Biochemist: What surface does the binder cover on this RNA-binding protein from Bacillaceae?

Structural biologist: A patch of strands and loops beside a helix, mixing charged and aromatic side chains. All structures and binding changes here are computed, not measured.

Biochemist: The target is: MHQLKTVEPYFAAVVRGDKTFEVRKFDRDYQIGDFLDLVHYNPETNQLGKRVTRRITYMLTDQPYVPEGYVILGMVDDVIAIPF

The starting antibody Fv is: VH: EVQLVESGAEVKKPGASVKVSCKASGYTSTDHSMHWVRQAPGQRLEWMGWIFISSSRTKYSQKFQDRVTITRDTSASTAYMELSSLRSEDTAIYYCARNESDDVNTEPGVPSDKHEYWGQGTLVTVSS VL: QSALTQPASVSGSPGQSITISCTGTSSDYYYLPDVSWFQQHPGKAPKLMLYDGGVRASGVSSRFSGSKSGNTASLTISGLQAEDEADYYCSSYFVSSPYVFGGGTKLTVL

In silico complex, binder last:
Amino acid sequence: MHQLKTVEPYFAAVVRGDKTFEVRKFDRDYQIGDFLDLVHYNPETNQLGKRVTRRITYMLTDQPYVPEGYVILGMVDDVIAIPF
Amino acid sequence: EVQLVESGAEVKKPGASVKVSCKASGYTSTDHSMHWVRQAPGQRLEWMGWIFISSSRTKYSQKFQDRVTITRDTSASTAYMELSSLRSEDTAIYYCARNESDDVNTEPGVPSDKHEYWGQGTLVTVSS
Amino acid sequence: QSALTQPASVSGSPGQSITISCTGTSSDYYYLPDVSWFQQHPGKAPKLMLYDGGVRASGVSSRFSGSKSGNTASLTISGLQAEDEADYYCSSYFVSSPYVFGGGTKLTVL
């Protein structure tokens, strides 16, 4: 589980399901299948708020599309149901 | 406040191994890395490897990958670096360093905040 | 080869501005990743001065600034003071490669 502070307007977009990815520094041991604990964060007050959970399903690091040292984490809501 | 305290100086013979400890206190985050960096007398800083504390996964410099082992004991808040098959050129100060990762999202306009902490260094002398 | 090249030494007089360069080879990336800068006084552990290409670490004087142009990052120290005399290292993180330091630059304040 990776706990990540998430500021507005991006937190609301994640909660709505509009934003299905995260742009982060690749300074954590992110793996496909890991869970993200996205925590509402107000940097002006240093306060944490509500949380949502997402699961990493894809990781993009390829240059020139992603700067060196960064990763784009594709993610889904906590449902892994692909029936045969 | 994060503090890193390393084990005391060591004197070793060629062919031996050394294990340096790095005890951390004052942590506010569990999702971080611990690096090991050495510096021979009068020489540049040299990165040896790192460990991700939560997963215990490691990555090593190509130069050291066949001789270095980095481990951790989360119950003791301690990381370890073991260097085997010591030679005289391994005489150096060995530092542990903690990168407290900025866990705020990185979209444009979001400020980053980074803290980096270093141990005091452990002198390892390899002599016959 | 080192991925990061620094001049061996630079010098300046008190009150002057000086610049220390850090040049990456471009063989493994499209442009130099953002660098960190460390100050090291003799017998002491390195101290983080700048990160993410130019963000000052907590407690670092505004006399220290960083910039990047192409494959060269620069540390600039304005209003040079005697205590600025130290070794300076750039460092960059490569996701596909080991974390590396530049060769270091000795700053002498005359």
């Amino acid at each position: 589980m990776h706990q990540l502070k998430t500021v507005e307007p991006y937190f609301a977009a994640v909660v709505r399901g509009d934003k299905t990815f995260e742009v982060r520094k690749f300074d954590r041991d992110y793996q496909i299948g890991d869970f993200l604990d996205l925590v509402h964060y107000n940097p002006e007050t240093n306060q944490l708020g509500k949380r949502v959970t997402r699961r990493i399903t894809y990781m993009l690091t390829d240059q020139p599309y992603v700067p060196e040292g960064y990763v784009i984490l594709g993610m889904v809501d906590d449902v892994i149901a692909i029936p045969f | 406040e994060v503090q890193l305290v390393e084990s005391g100086a060591e004197v070793k013979k060629p062919g031996a191994s050394v294990k340096v400890s790095c005890k951390a206190s004052g942590y506010t985050s569990t999702d971080h890395s611990m690096h090991w960096v050495r510096q021979a007398p009068g020489q540049r800083l040299e990165w040896m490897g790192w460990i991700f504390i939560s997963s215990s996964r490691t990555k090593y410099s190509q130069k050291f990958q066949d001789r270095v082992t980095i481990t951790r004991d989360t119950s003791a808040s301690t990381a370890y670096m073991e260097l085997s098959s010591l030679r005289s050129e391994d005489t150096a100060i060995y530092y542990c360093a903690r990168n407290e990762s900025d866990d705020v999202n990185t979209e444009p306009g979001v400020p980053s905040d980074k803290h980096e902490y270093w141990g005091q260094g452990t002198l390892v002398t390899v002599s016959s | 080869q080192s991925a990061l090249t620094q001049p061996a030494s630079v010098s300046g007089s008190p009150g002057q501005s000086i610049t220390i360069s850090c040049t990456g080879t471009s063989s493994d990336y499209y442009y130099l990743p953002d660098v960190s800068w460390f100050q090291q006084h003799p017998g002491k552990a390195p101290k983080l001065m700048l990160y993410d290409g130019g963000v000052r670490a907590s407690g670092v004087s505004s006399r220290f600034s960083g910039s990047k142009s192409g494959n060269t990052a620069s540390l600039t120290i304005s209003g040079l003071q005697a205590e600025d005399e130290a070794d300076y290292y750039c460092s960059s993180y490569f996701v596909s490669s080991p974390y590396v330091f530049g060769g270091g630059t000795k700053l002498t304040v005359l």

Numbering is sequential along each chain. Binder residues carry VH or VL, and the rest are the target's. Is VH S101Y/VL Y31R predicted to bind more or less avidly than the start?

Structural biologist: More avidly. The start has no reliable placement, whereas this variant settles with VH Y101, in CDR-H3, against K25. A ring can pack along a lysine's hydrocarbon stem. VL R31 makes no lasting contact, but neither mutation is isolated. Both carry forward into the reference, our best design so far.

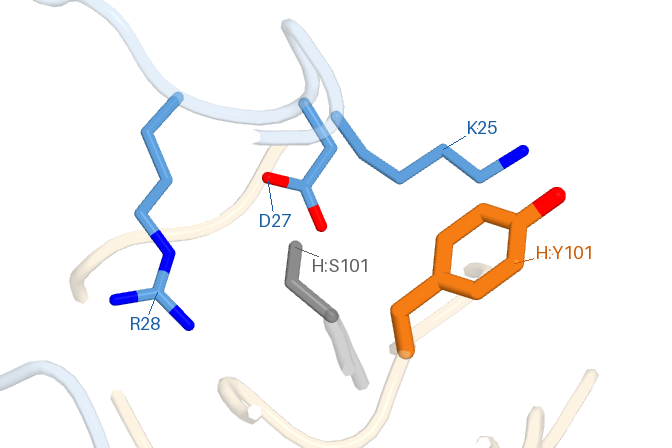
VH S101Y near K25, D27 and R28, with the old side chain gray, the new one orange and target residues blue. In every panel, a dashed line is a polar contact in that particular model; the description keeps to bonds found in a majority of the models.

Biochemist: Does VH E107S/VL S96I push predicted affinity up or down?

Structural biologist: Down, and the pose becomes uncertain. In the reference, VH E107 packs on Y10 and pairs with K19, despite the nearby acid E22. Serine lacks that reach and charge. VL S96 hydrogen-bonds to E68 through its backbone, so isoleucine's role is unclear.

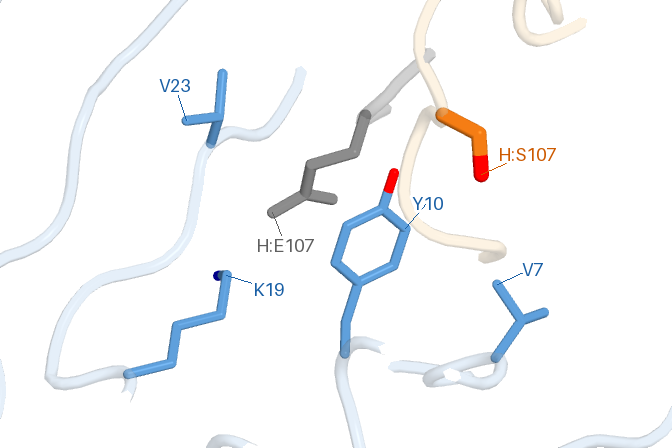
VH E107S beside V7, Y10, K19 and V23.

Biochemist: Any predicted binding penalty from VH S33K/VH D103L?

Structural biologist: Yes, a penalty, with no dependable placement. VH S33 only grazes D27, but VH D103 bonds backbone to backbone with K5 and forms salt bridges with K5 and R28. Leucine cannot balance those positive charges, a likely cost.

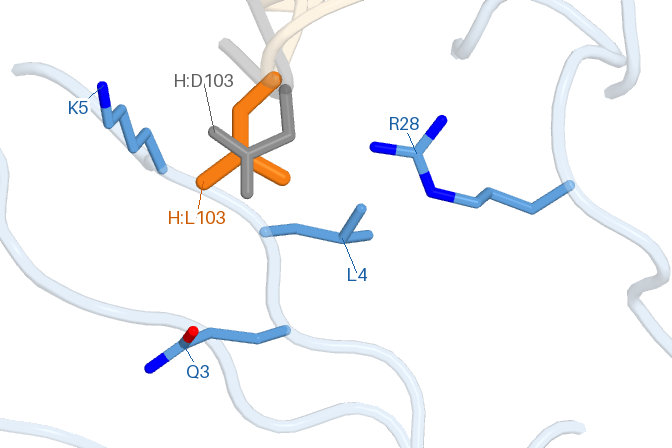
VH D103L among Q3, L4, K5 and R28.

Biochemist: Classify predicted binding with VL Y29I/VL Y93L: increased, decreased or unchanged?

Structural biologist: Decreased. VL position 29 makes no steady contact either way. VL Y93, in CDR-L3, packs on F26 and G69 and hydrogen-bonds to the F26 backbone. Leucine, lacking ring and hydroxyl, only brushes E68 and G69. VH T106 also loses its Y70 packing and side-chain bond to V23.

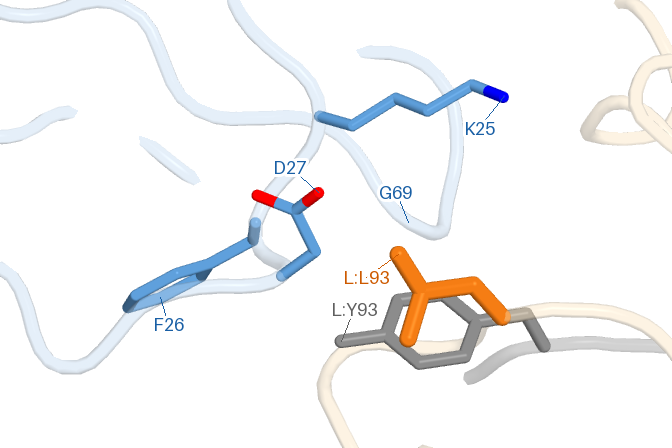
VL Y93L near K25, F26, D27 and G69.

Biochemist: Claim: VH D102F/VH V110T and the reference bind about equally. True or false?

Structural biologist: False; predicted binding is far worse, and the pose is unresolved. VH D102 hardly touches K5, while VH V110 packs on V7 and Y10. Threonine adds polarity to that hydrophobic contact, and phenylalanine removes an acid near basic residues. Either could matter.

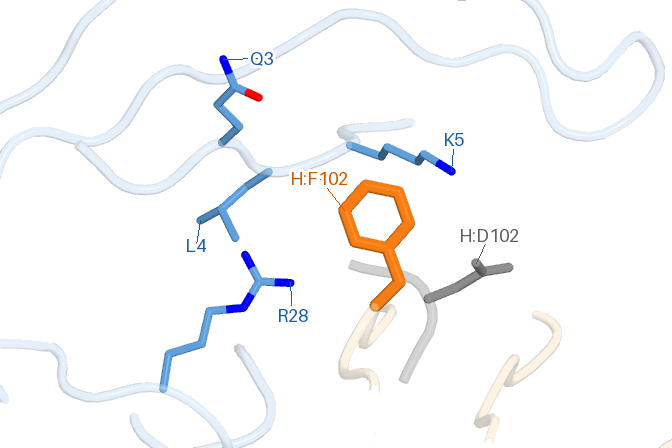
VH D102F, laid onto the reference pose, with Q3, L4, K5 and R28.

Biochemist: Should VH D31S/VH T106Q bind more or less avidly?

Structural biologist: Less avidly, in a prediction with no settled pose. VH D31, in CDR-H1, pairs with R28 and hydrogen-bonds to H2. VH T106 bonds to the V23 backbone and packs on R24 and Y70. Serine gives up the charge, and glutamine may be too long.

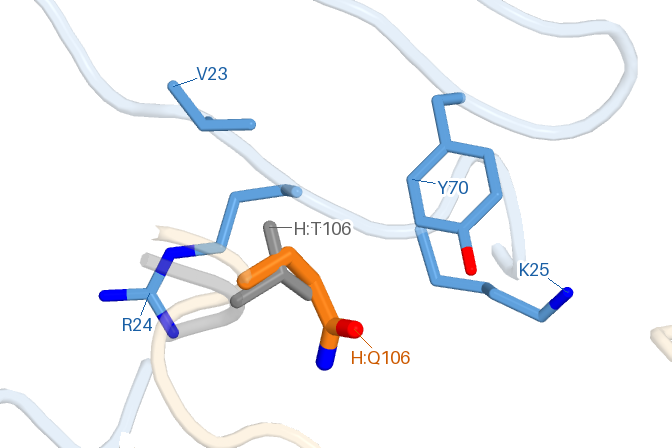
VH T106Q beside V23, R24, K25 and Y70.

Biochemist: Which way does VL Y30G/VL F94T move affinity?

Structural biologist: Down, the model suggests, and it cannot place the binder reliably. VL Y30 rests on P64 and VL F94 on E68. Removing both rings probably leaves too little surface against that target loop.

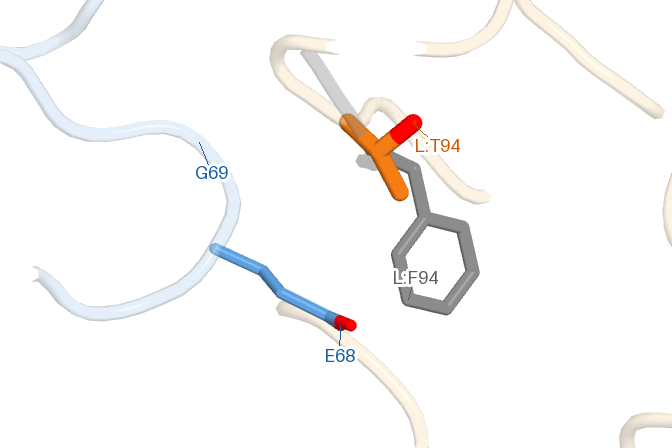
VL F94T beside E68 and G69.

Biochemist: Is there a binding cost to VH R57H/VH V110Y?

Structural biologist: Yes, a large predicted one, with no clear pose. VH R57, in CDR-H2, forms a salt bridge with D29, which a shorter, mostly neutral histidine would struggle to keep. Tyrosine may also crowd V7 and Y10, where valine fits.

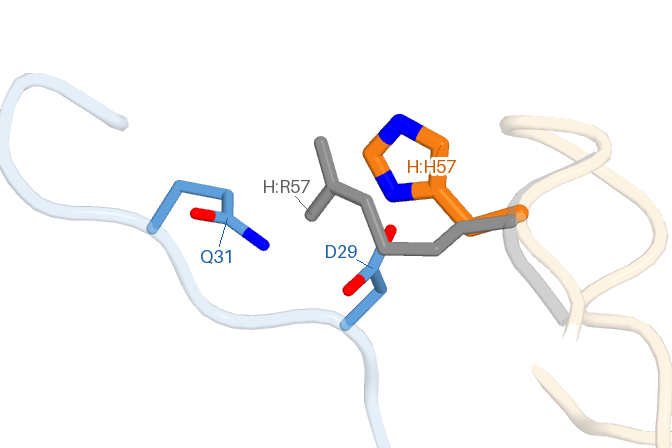
VH R57H near D29 and Q31.

Biochemist: Does VH V104Q/VH T106I increase binding, decrease it or leave it unchanged?

Structural biologist: Predicted binding decreases sharply, and the placement is doubtful. VH V104 packs on K5 and Y41, a spot that may suit a polar glutamine poorly. Isoleucine at VH 106 adds bulk by R24 and Y70 and drops a hydroxyl. Their effects cannot be separated.

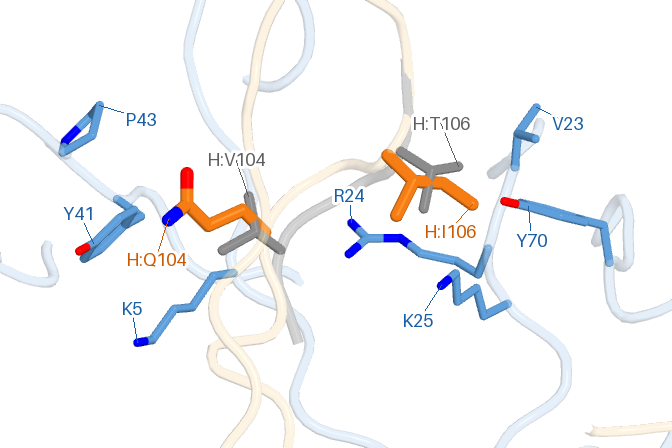
VH V104Q/VH T106I with K5, V23, R24, K25, Y41, P43 and Y70.

Biochemist: True or false: VH P108L/VL Y30S binds about as well as the reference?

Structural biologist: False; it is predicted to bind worse, without a trustworthy pose. VH P108 only skims Y10, while VL Y30 packs on P64. Losing that ring is again a plausible cause, though leucine could also alter CDR-H3.

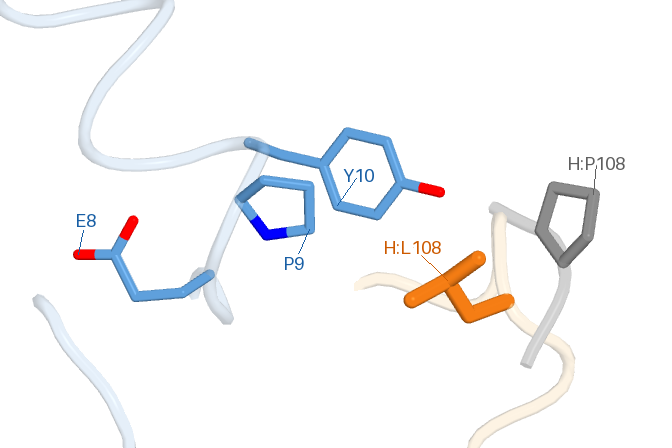
VH P108L near E8, P9 and Y10.

Biochemist: More avid or less with VH R57K/VH N105Q?

Structural biologist: Much less, as modelled, and the pose is undefined. Both mutations look conservative, but lysine lacks the forked tip with which arginine can meet D29. VH N105 hydrogen-bonds to the K5 and V7 backbones, and glutamine's extra carbon may upset that geometry.

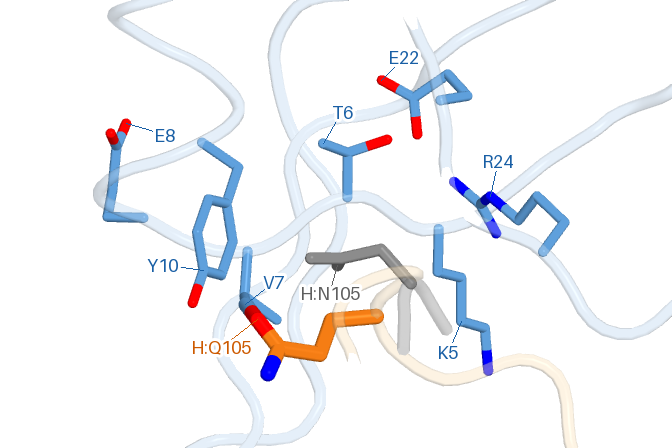
VH N105Q among K5, T6, V7, E8, Y10, E22 and R24.

Biochemist: Does affinity rise or fall with VH E107Q/VL F94L?

Structural biologist: It falls steeply in the prediction, with no firm placement. Glutamine keeps the length of VH E107 but cannot form its salt bridge with K19. Leucine replaces the flat ring lying against E68. Either charge or shape could be responsible.

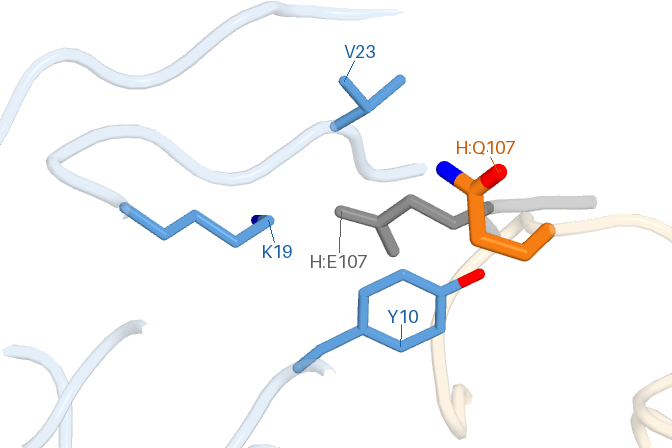
VH E107Q beside Y10, K19 and V23.

Biochemist: Any penalty from VH N99K/VH P108S?

Structural biologist: None; it's a predicted bonus. The mutated residues' contacts don't explain it: VH K99 sits near the like-charged K25, where asparagine made no stable contact, and VH S108 brushes V7 and Y10, much as proline brushed Y10.

Removing proline may let the loop resettle. VH Y101 moves from K25 to R28, and VH D102 now packs on K25 and bonds through its backbone to D27. VH D31 loses H2, and VH D103 loses L4. Both mutations join the reference.

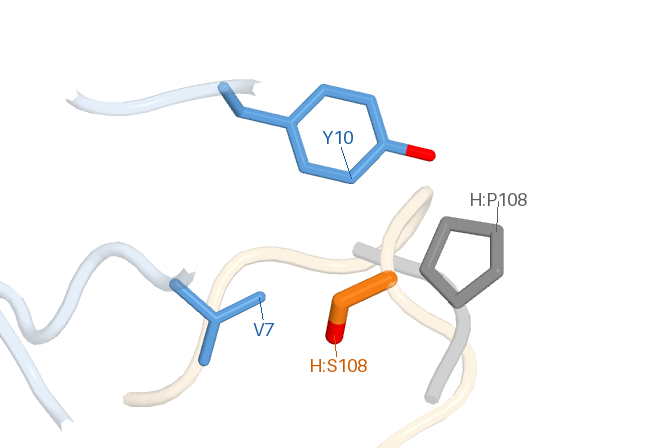
VH P108S near V7 and Y10, with the earlier binder laid onto the variant's pose.

Biochemist: How would you classify binding with VH F52R/VH N105D?

Structural biologist: Decreased in the model, despite new salt bridges with D29 and R24, respectively. VH F52 packs on R28 and D29, whereas arginine puts a positive charge beside R28. VH D105 similarly approaches the acid E22. VH D103 loses its K5 salt bridge, and VH T106 its backbone pairing with V23. Repulsion and those losses may outweigh the gains.

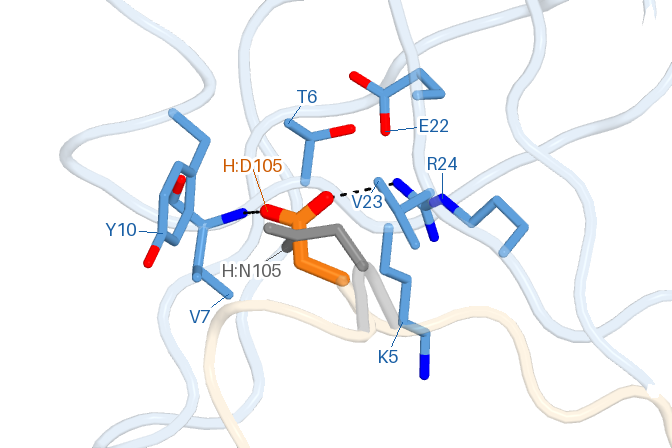
VH N105D among K5, T6, V7, Y10, E22, V23 and R24.

Biochemist: Claim: VH N105S/VL F94H binds on a par with the reference.

Structural biologist: False; it is predicted to bind far worse. Serine keeps the bonds to K5 and V7 but no longer packs on T6. Histidine loses the E68 contact, while VL D34 and VL Y93 lose packing on K25, and VL Y93 on F26. That loosening of the light chain may matter most.

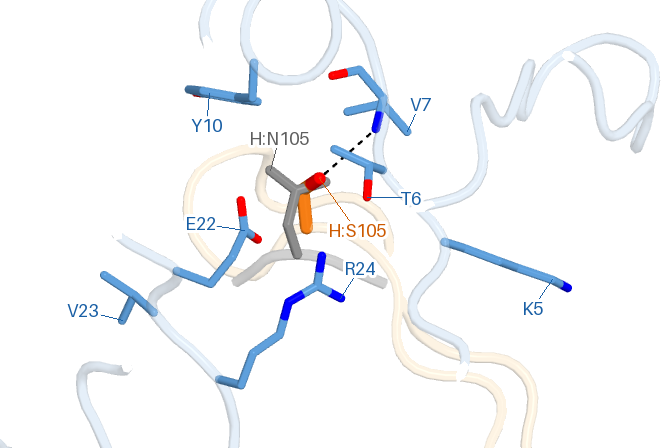
VH N105S with K5, T6, V7, Y10, E22, V23 and R24.

Biochemist: Is VH R57I/VH D103N expected to bind more or less avidly?

Structural biologist: Far less, and no convincing pose emerges. VH R57 pairs with D29 and packs on Q31, while VH D103 pairs with K5. Both replacements are neutral, so neither salt bridge can form, even though asparagine keeps aspartate's shape.

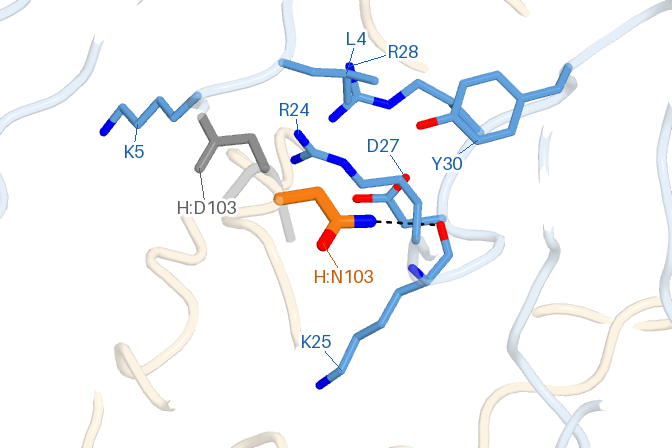
VH D103N near the target's L4, K5, R24, K25, D27, R28 and Y30.

Biochemist: Up or down for VH R57Y/VH N105A?

Structural biologist: Far down in predicted affinity, with the placement again uncertain. Tyrosine offers D29 no positive charge, and alanine has no amide for hydrogen bonding and little surface for T6. Every replacement at either position comes with a second mutation, so the individual costs remain inferences.

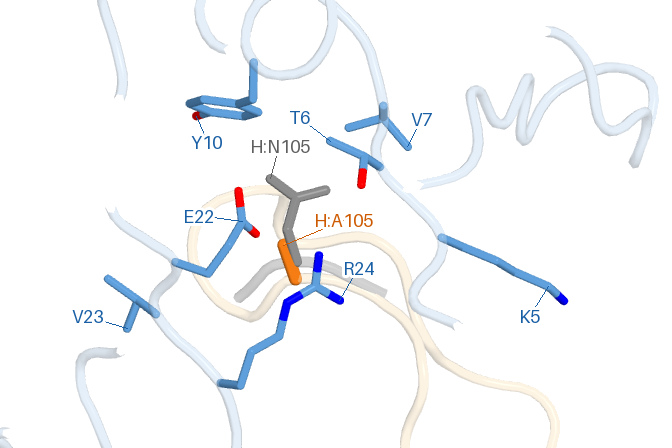
VH N105A beside K5, T6, V7, Y10, E22, V23 and R24.

Biochemist: Does VH T106V carry a binding penalty?

Structural biologist: No, a predicted bonus, and this mutation stands alone. Valine gives up threonine's side-chain hydrogen bond to V23, keeps the backbone pairing, and packs on R24 as well as V23 and Y70. A nonpolar group of the same size seems to suit this spot. Glutamine and isoleucine may be too large, though their partner mutations cloud that comparison. VH T106V is kept.

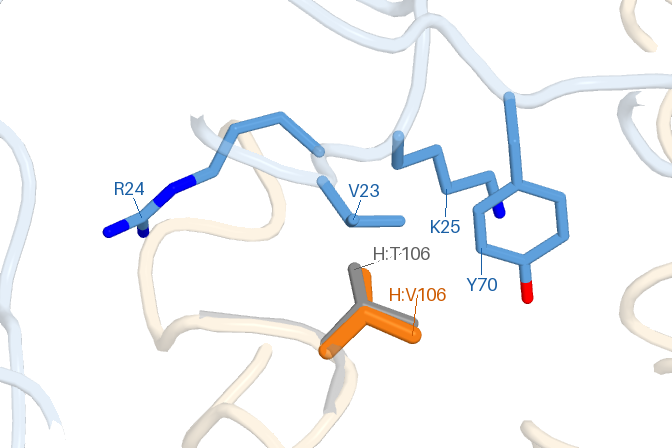
VH T106V against V23, R24, K25 and Y70.

Biochemist: Which design is best overall?

Structural biologist: That last variant, which combines VH N99K/S101Y/T106V/P108S with VL Y31R. It is predicted to bind far better than the start, with moderate confidence in its interface.

Its sequence is: VH: EVQLVESGAEVKKPGASVKVSCKASGYTSTDHSMHWVRQAPGQRLEWMGWIFISSSRTKYSQKFQDRVTITRDTSASTAYMELSSLRSEDTAIYYCARKEYDDVNVESGVPSDKHEYWGQGTLVTVSS VL: QSALTQPASVSGSPGQSITISCTGTSSDYYRLPDVSWFQQHPGKAPKLMLYDGGVRASGVSSRFSGSKSGNTASLTISGLQAEDEADYYCSSYFVSSPYVFGGGTKLTVL

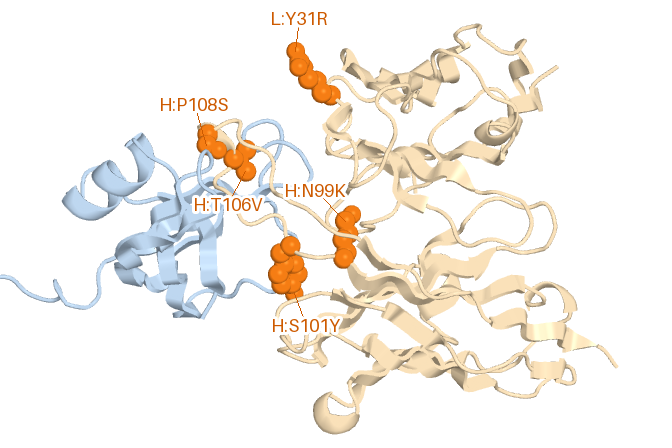
The final complex, with the target pale blue, the binder pale orange and side chains that differ from the start as orange spheres.

Biochemist: What does this target want from a binder?

Structural biologist: The predictions favor a CDR-H3 that pairs its backbone with the target's strands at K5 and V23. Along it, they favor small hydrophobic side chains at VH V104 and VH V106, against Y41 and Y70, and a short neutral amide at VH N105. Acids at VH D31, VH D103, VH E107 and VL D34 meet R28, K5, K19 and K25, respectively, while VH R57 meets D29. Aromatic rings cover the loops: VH F52 and VH Y101 at R28, VL Y93 at F26, VL Y30 at P64 and VL F94 at E68.

The predictions argue against neutralizing those salt bridges, shrinking the rings, enlarging the residues along the paired strands, or gaining a salt bridge at the price of a neighboring like charge. Most of these lessons rest on paired mutations, and only valine at VH 106 has isolated support.